# Mutational analysis of a nanobody against the toxin CcdB

The site examined on the bacterial toxin CcdB posed a problem of mixed chemistry. Its strands carried aromatic and aliphatic side chains, while its loops interspersed leucines with lysines, aspartates and glutamines. A binder had to cover the nonpolar surface without stranding polar groups away from water.

Target sequence: MSQFTLYKNKDKSSAKTYPYFVNVQSDLLDNLNTRLVIPLTPIDLLDKKAPSHLCPTIHIDEGDFVMLTQQMTSVPVKILTDPVNELSTFRNEIIAAIDFLVTGI

Starting nanobody: QVQLQESGGGLVQAGGSLRLSCAVSGITVGPGRTYWYRQAPGKQRELVAIINIFGFTDYADSAKGRFTISRDNTKNTVYLQMDNLKPEDTAVYYCNALPLVDNYWGQGTQVTVSS

All structures and outcomes below came from computational prediction, and none was measured. Residues are numbered sequentially along each chain, not by an antibody scheme. The starting nanobody had no reliably modelled binding pose. At each step, a script mutated the best design so far, and the variant was compared with that design.

## 1. L100->N

The first mutation replaced a CDR3 leucine, whose contacts could not be assigned, with a polar amide. It brought a predicted gain and was carried forward. In the pose that emerged, N100 lay against target L46 and D47, and its backbone hydrogen-bonded to target Q71. An amide may have suited this partly polar surroundings.

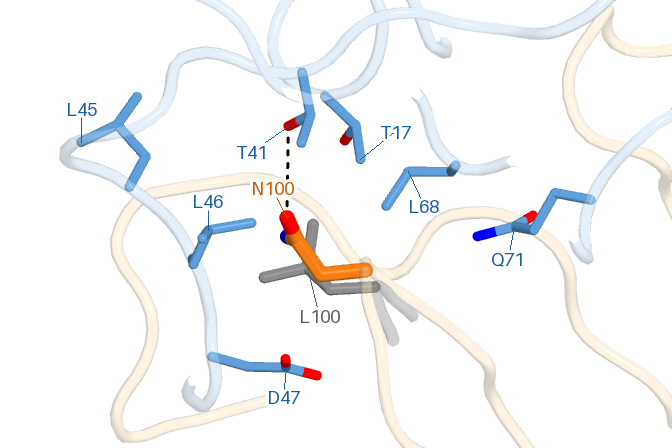
L100->N near target L46, D47 and Q71, with the old side chain gray, the new one orange and target residues blue. Each close-up shows one of several predicted models, with close polar atoms joined by dashes; some don't hold up in repeat predictions, and the text doesn't count them.

## 2. P99->Y

The neighbouring proline, whose backbone hydrogen-bonded to target Y18, became tyrosine. A large predicted loss followed, with no dependable pose. Tyrosine adds bulk and removes proline's backbone constraint, and either could have disturbed CDR3.

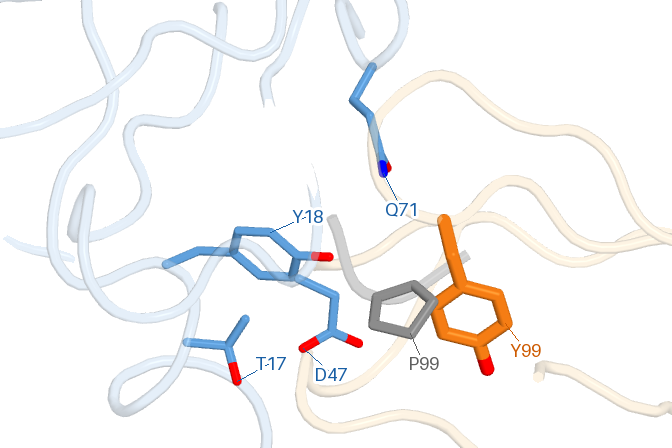
P99->Y near target T17, Y18 and Q71.

## 3. V101->L

CDR3 residue V101 rested on target K48 and A50 and made a backbone hydrogen bond to target D47. Lengthening it to leucine gave a predicted loss and an uncertain pose. The longer side chain perhaps fitted poorly in this arrangement of the loop.

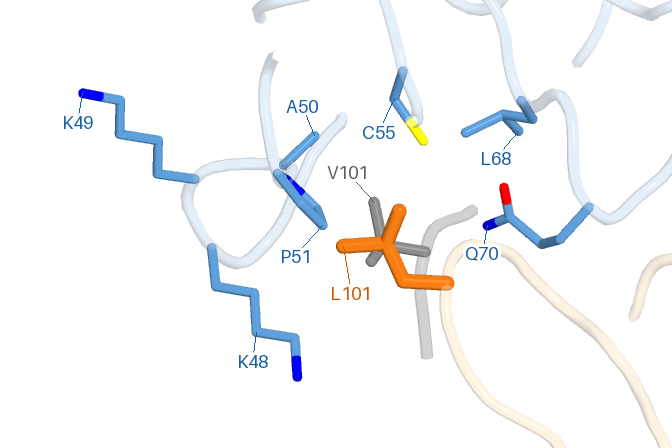
V101->L near target K48, A50 and Q70.

## 4. G32->M

In CDR1, G32 only grazed target T17 and Y18. Methionine produced a predicted loss, and the binder could not be placed reliably. The loop may have needed glycine's small size or backbone freedom.

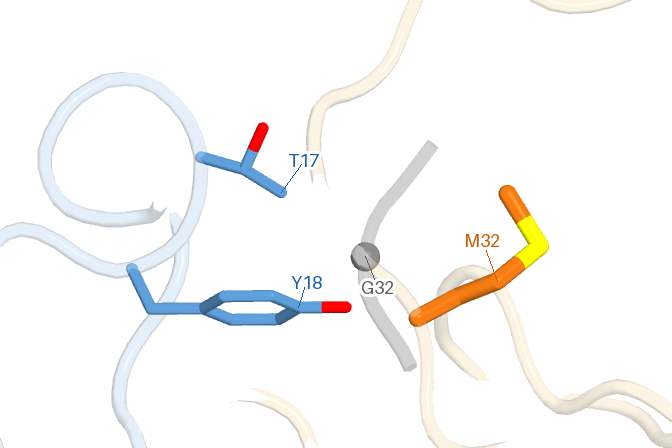
G32->M near target T17 and Y18.

## 5. P31->E/R33->Q

These CDR1 mutations replaced P31, which brushed target T17, and R33, which hydrogen-bonded to the backbone of target Q71. The pair incurred a large predicted loss, leaving no clear pose. Both made the loop more negative and one removed a rigid ring, but their effects could not be separated here.

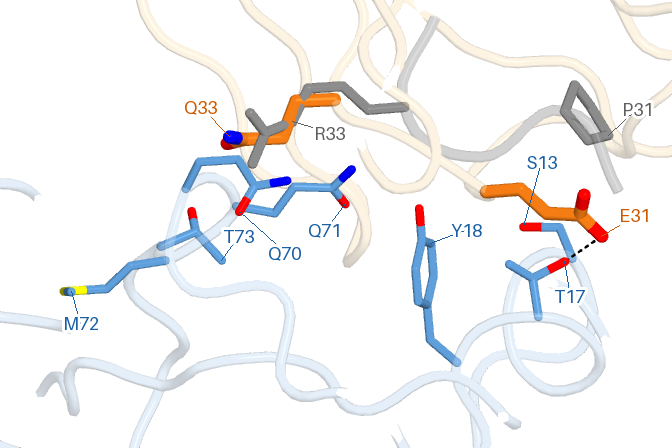
P31->E/R33->Q near target T17, Y18 and Q71.

## 6. N100->D

N100, lying against target L46 and D47 with its backbone bonded to target Q71, became its acidic counterpart. The result was a predicted loss with no settled pose. Since the shape hardly changed, repulsion from target D47 was a plausible cause.

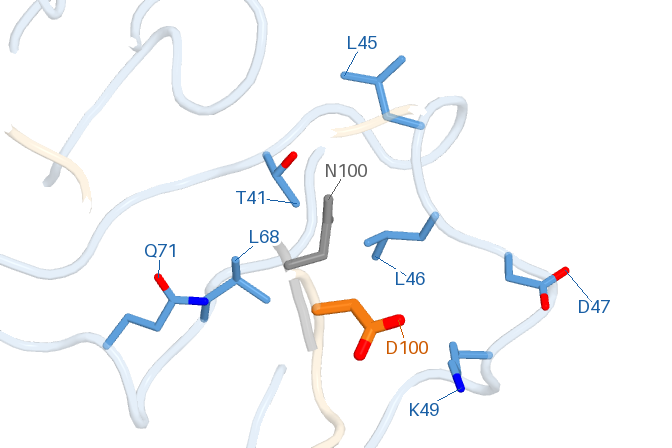
N100->D near target L46, D47 and Q71.

## 7. T28->D/V29->L

In CDR1, T28 made a backbone hydrogen bond to target K16, and V29 packed against target T17 and L45. Mutating both led to a large predicted loss and an unresolved pose. The new charge, the larger side chain or the removal of two β-branched residues could have been responsible.

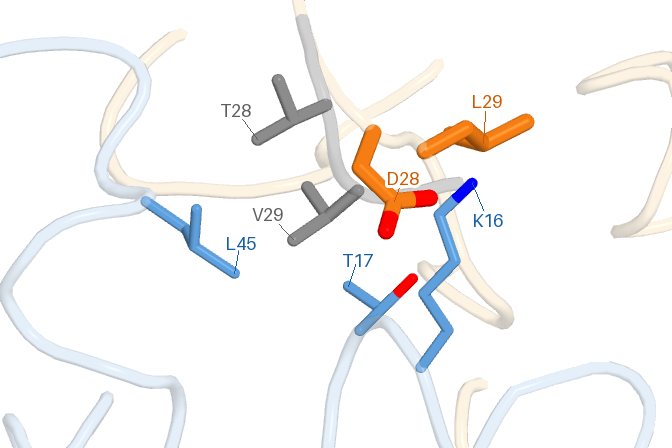
T28->D/V29->L laid onto the earlier design's pose, near target K16, T17 and L45.

## 8. G32->A/N100->G

This step added a methyl group at G32, which skimmed target T17 and Y18, and removed the N100 side chain beside target L46 and D47. It registered a predicted loss, without a trustworthy pose. Crowding in CDR1 and lost packing in CDR3 were both possible explanations.

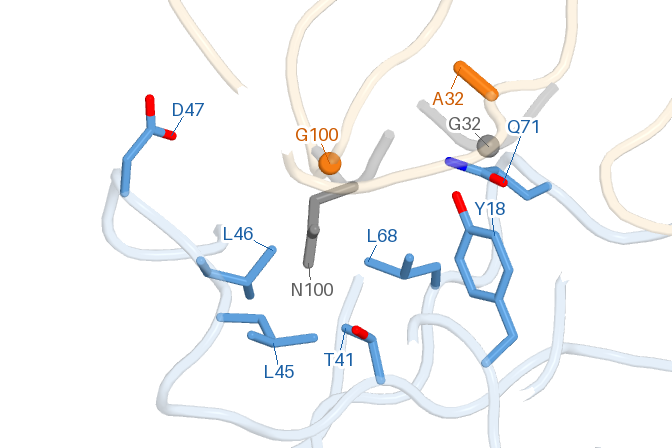
G32->A/N100->G near target Y18, L46 and D47.

## 9. I53->W/D102->H

I53 in CDR2 packed against target Y18, P39 and T73, while D102 in CDR3 formed a salt bridge with target K48. Their backbones hydrogen-bonded to target S14 and D47, respectively. Replacing both caused a large predicted loss, and the pose became uncertain. Tryptophan may have overfilled its space and histidine lacked the negative charge, but neither was tested alone.

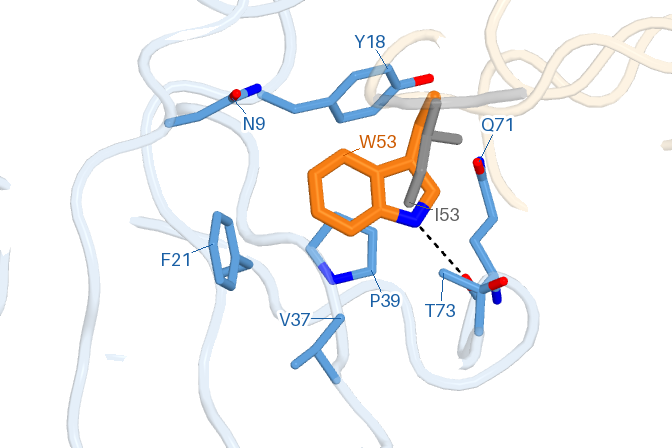
I53->W near target Y18, P39 and T73.

## 10. P99->V

P99, backbone-bonded to target Y18, was exchanged for the similarly sized valine. This was a predicted loss, though smaller than with tyrosine, and no firm pose remained. Bulk alone therefore seemed insufficient to explain the position's sensitivity.

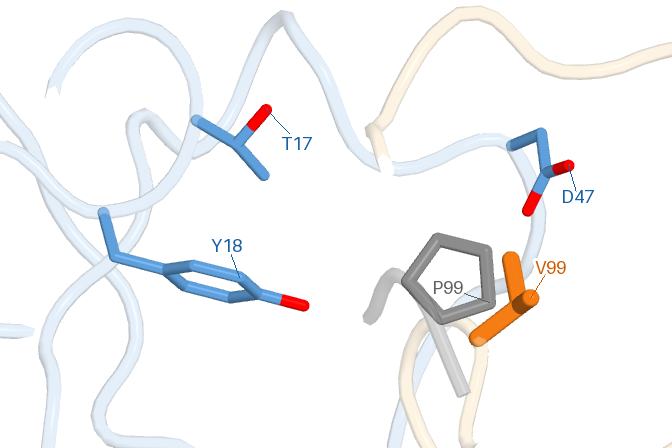
P99->V near target T17, Y18 and D47.

## 11. R33->G

Glycine replaced the CDR1 arginine that hydrogen-bonded to the backbone of target Q71. The variant showed a large predicted loss and could not be positioned with confidence. The missing bond, the lost charge or a looser loop may have contributed.

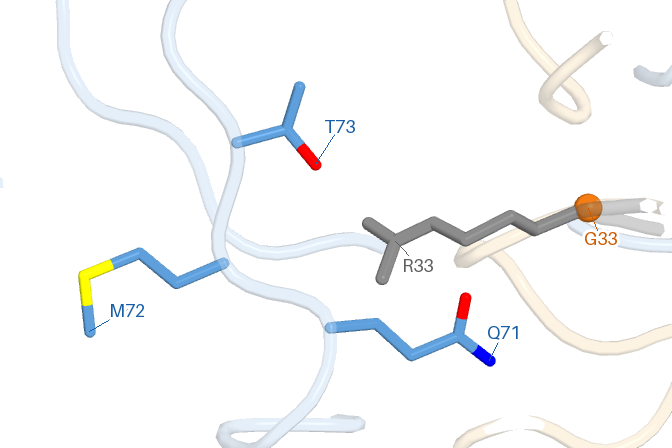
R33->G laid onto the earlier design's pose, near target Q71, M72 and T73.

## 12. I27->H

CDR1 residue I27, which leaned on target D47, became histidine. A large predicted loss resulted, with no reliable pose. Although the partner was acidic, this position appeared to prefer an aliphatic side chain to a polar ring.

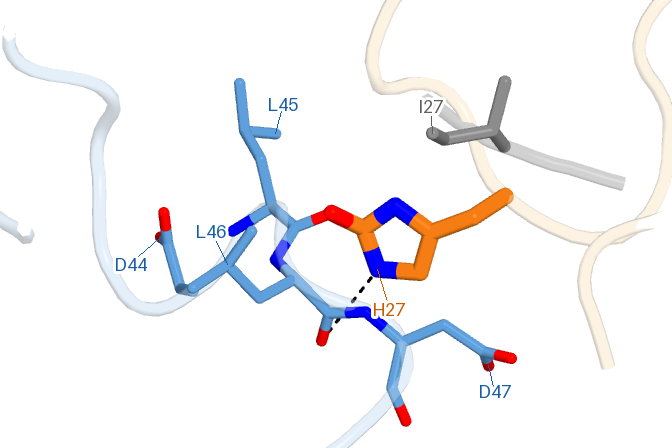
I27->H near target L45, L46 and D47.

## 13. L98->R

L98 in CDR3 packed on target Q71 and made backbone hydrogen bonds to target Y18 and Q71. Arginine brought a large predicted loss and left the pose undefined. A long, charged side chain probably disrupted the close approach that those bonds required.

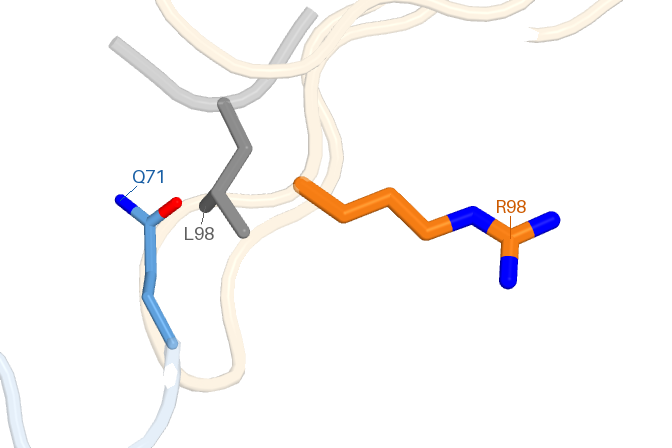
L98->R laid onto the earlier design's pose, near target Q71.

## 14. P99->G

Glycine took the place of P99, whose backbone bonded to target Y18. The outcome was a predicted loss with an unsettled pose. Large, medium and minimal replacements had now all fallen short, suggesting that proline's ring held CDR3 in a useful shape.

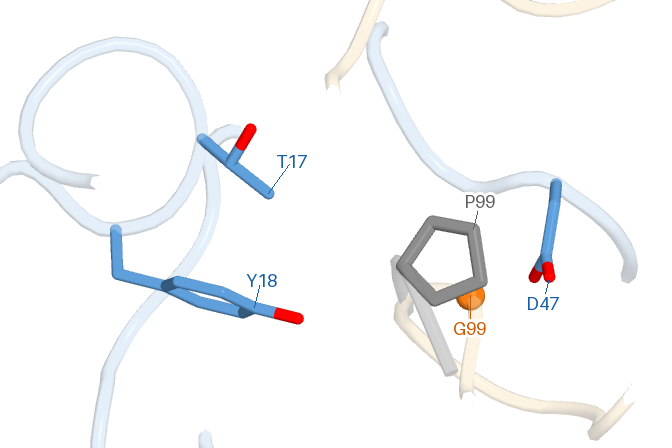
P99->G near target T17, Y18 and D47.

## 15. I27->L/N100->L

I27, against target D47, became its isomer, while N100, against target L46 and D47, reverted to leucine. Together they gave a predicted gain and were carried forward.

L27 kept the contact with target D47. L100 packed on target T41 and L46 and retained the backbone bond to target Q71, while binder V101 gained one to target Q70. Binder T28 and G30 lost their backbone bonds to target K16 and T17, and binder I53 left target T73.

This design differed from the start only by I27->L, so that mutation accounted for its advantage over the start, perhaps by letting the loops settle differently. Whether leucine or asparagine was better at position 100 alongside L27 was not tested.

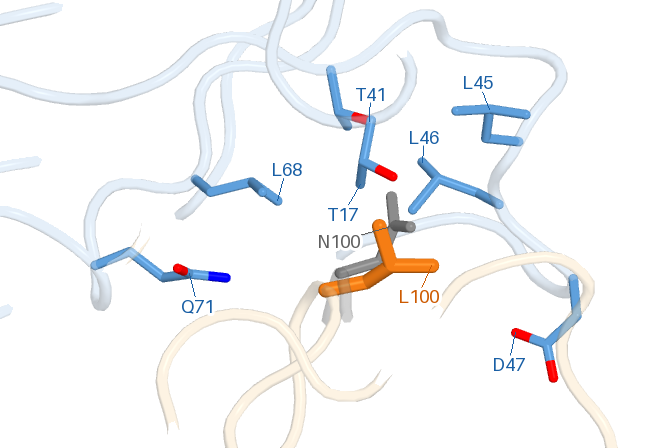
N100->L near target T41, L46 and Q71.

## 16. P31->E

P31, now without a persistent target contact, was changed to glutamate on its own. The predicted loss was large, and no dependable pose was found. Contacts did not explain this, though proline may have shaped CDR1.

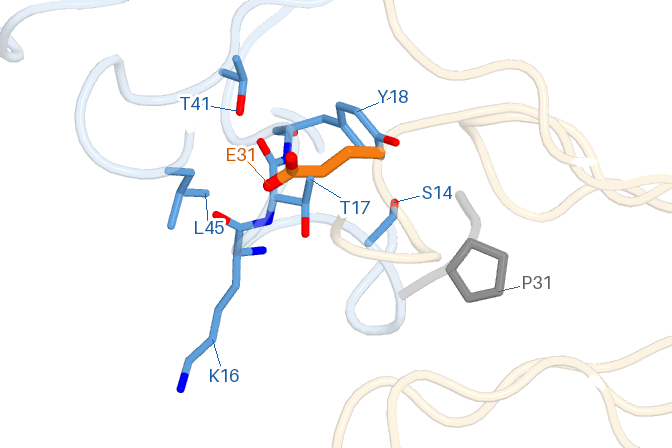
P31->E laid onto the earlier design's pose, near target K16, T17 and Y18.

## 17. V101->L

V101, whose contact was now a backbone hydrogen bond to target Q70, was again lengthened to leucine. The mutation yielded a predicted gain and was kept. L101 preserved that bond and packed against target L46, K48 and A50. The contrast with step 3 suggested that the mutations of step 15 had repositioned CDR3, giving the longer side chain a surface to fill.

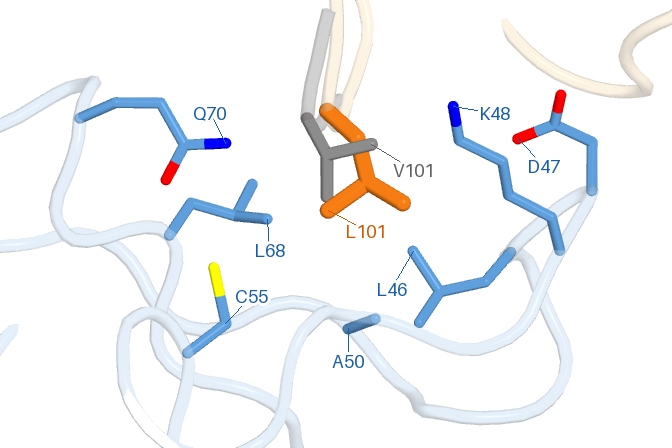
V101->L near target L46, K48, A50 and Q70.

## 18. P31->E

With L101 in place, P31 still lacked a lasting target contact, and glutamate was introduced once more. It produced a large predicted loss and no clear pose. The agreement with step 16 pointed to an indirect cause, such as loop shape or added negative charge.

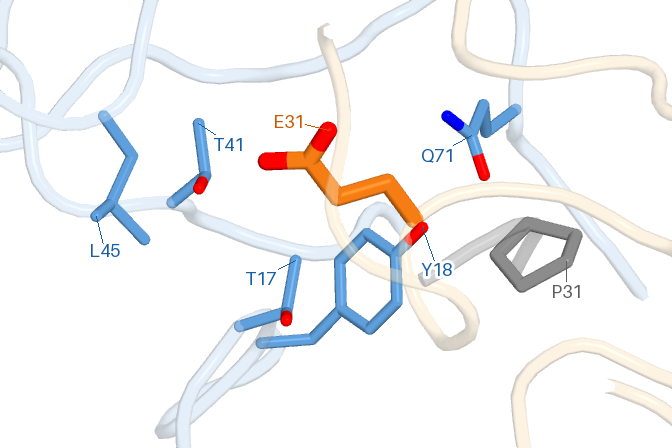
P31->E laid onto the earlier design's pose, near target T17, Y18 and L45.

## 19. R33->Q

R33, which no longer touched the target consistently, became glutamine. This gave a large predicted loss. Q33 made no stable contact either, but the interface shifted elsewhere. Binder L27 left target D47, binder F54 left target I79, and binder N73 lost its hydrogen bond to the backbone of target K12. Binder F56 gained packing on target V75, and binder L100 reached target T17 and Y18. Arginine thus seemed to support the pose indirectly, which could also explain step 11.

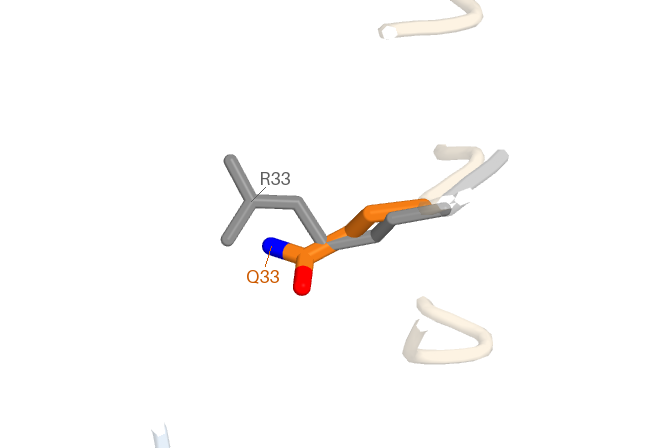
R33->Q, with no target residue close enough to be drawn.

## What the target asks of a binder

The best design overall came from step 17 and differed from the start by I27->L/V101->L. Its predicted gain over the start was large, although its modelled interface was only moderately certain.

Final nanobody: QVQLQESGGGLVQAGGSLRLSCAVSGLTVGPGRTYWYRQAPGKQRELVAIINIFGFTDYADSAKGRFTISRDNTKNTVYLQMDNLKPEDTAVYYCNALPLLDNYWGQGTQVTVSS

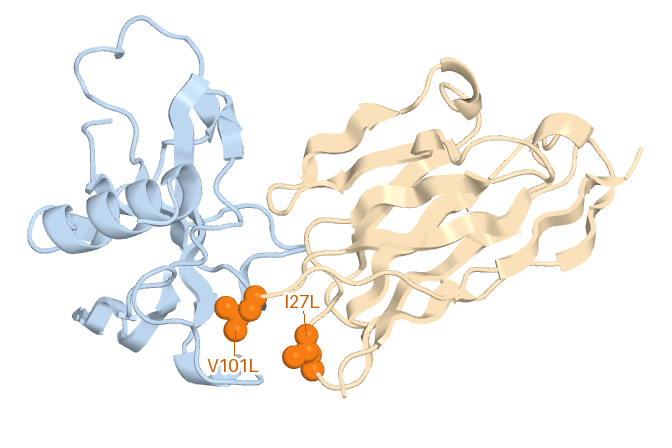
The final complex, with the target pale blue, the binder pale orange and the side chains that differ from the start as orange spheres.

The predictions favored a largely nonpolar CDR3 whose backbone bonded to target Y18, Q70 and Q71. This meant leucine at binder position 98, proline at 99, an uncharged residue at 100 and, in the L27/L100 background, leucine at 101. In CDR1, they favored aliphatic L27 against target D47, with V29 against target T17 and L45.

In CDR2, I53 covered target Y18 and P39, F54 covered a patch including target F21, V37 and V75, and F56 met target P76 and I79. Binder D102 and framework R71 formed salt bridges with target K48 and D11, and framework N73 bonded to the backbone of target K12. These roles, like that of V29, rested on modelled contacts, since none of these residues was mutated alone.

The predictions argued against histidine at binder position 27, arginine at 98, aspartate at 100 and any tested replacement of P99. They also favored keeping P31, G32 and R33, although these residues made no steady contact with the target in the final model.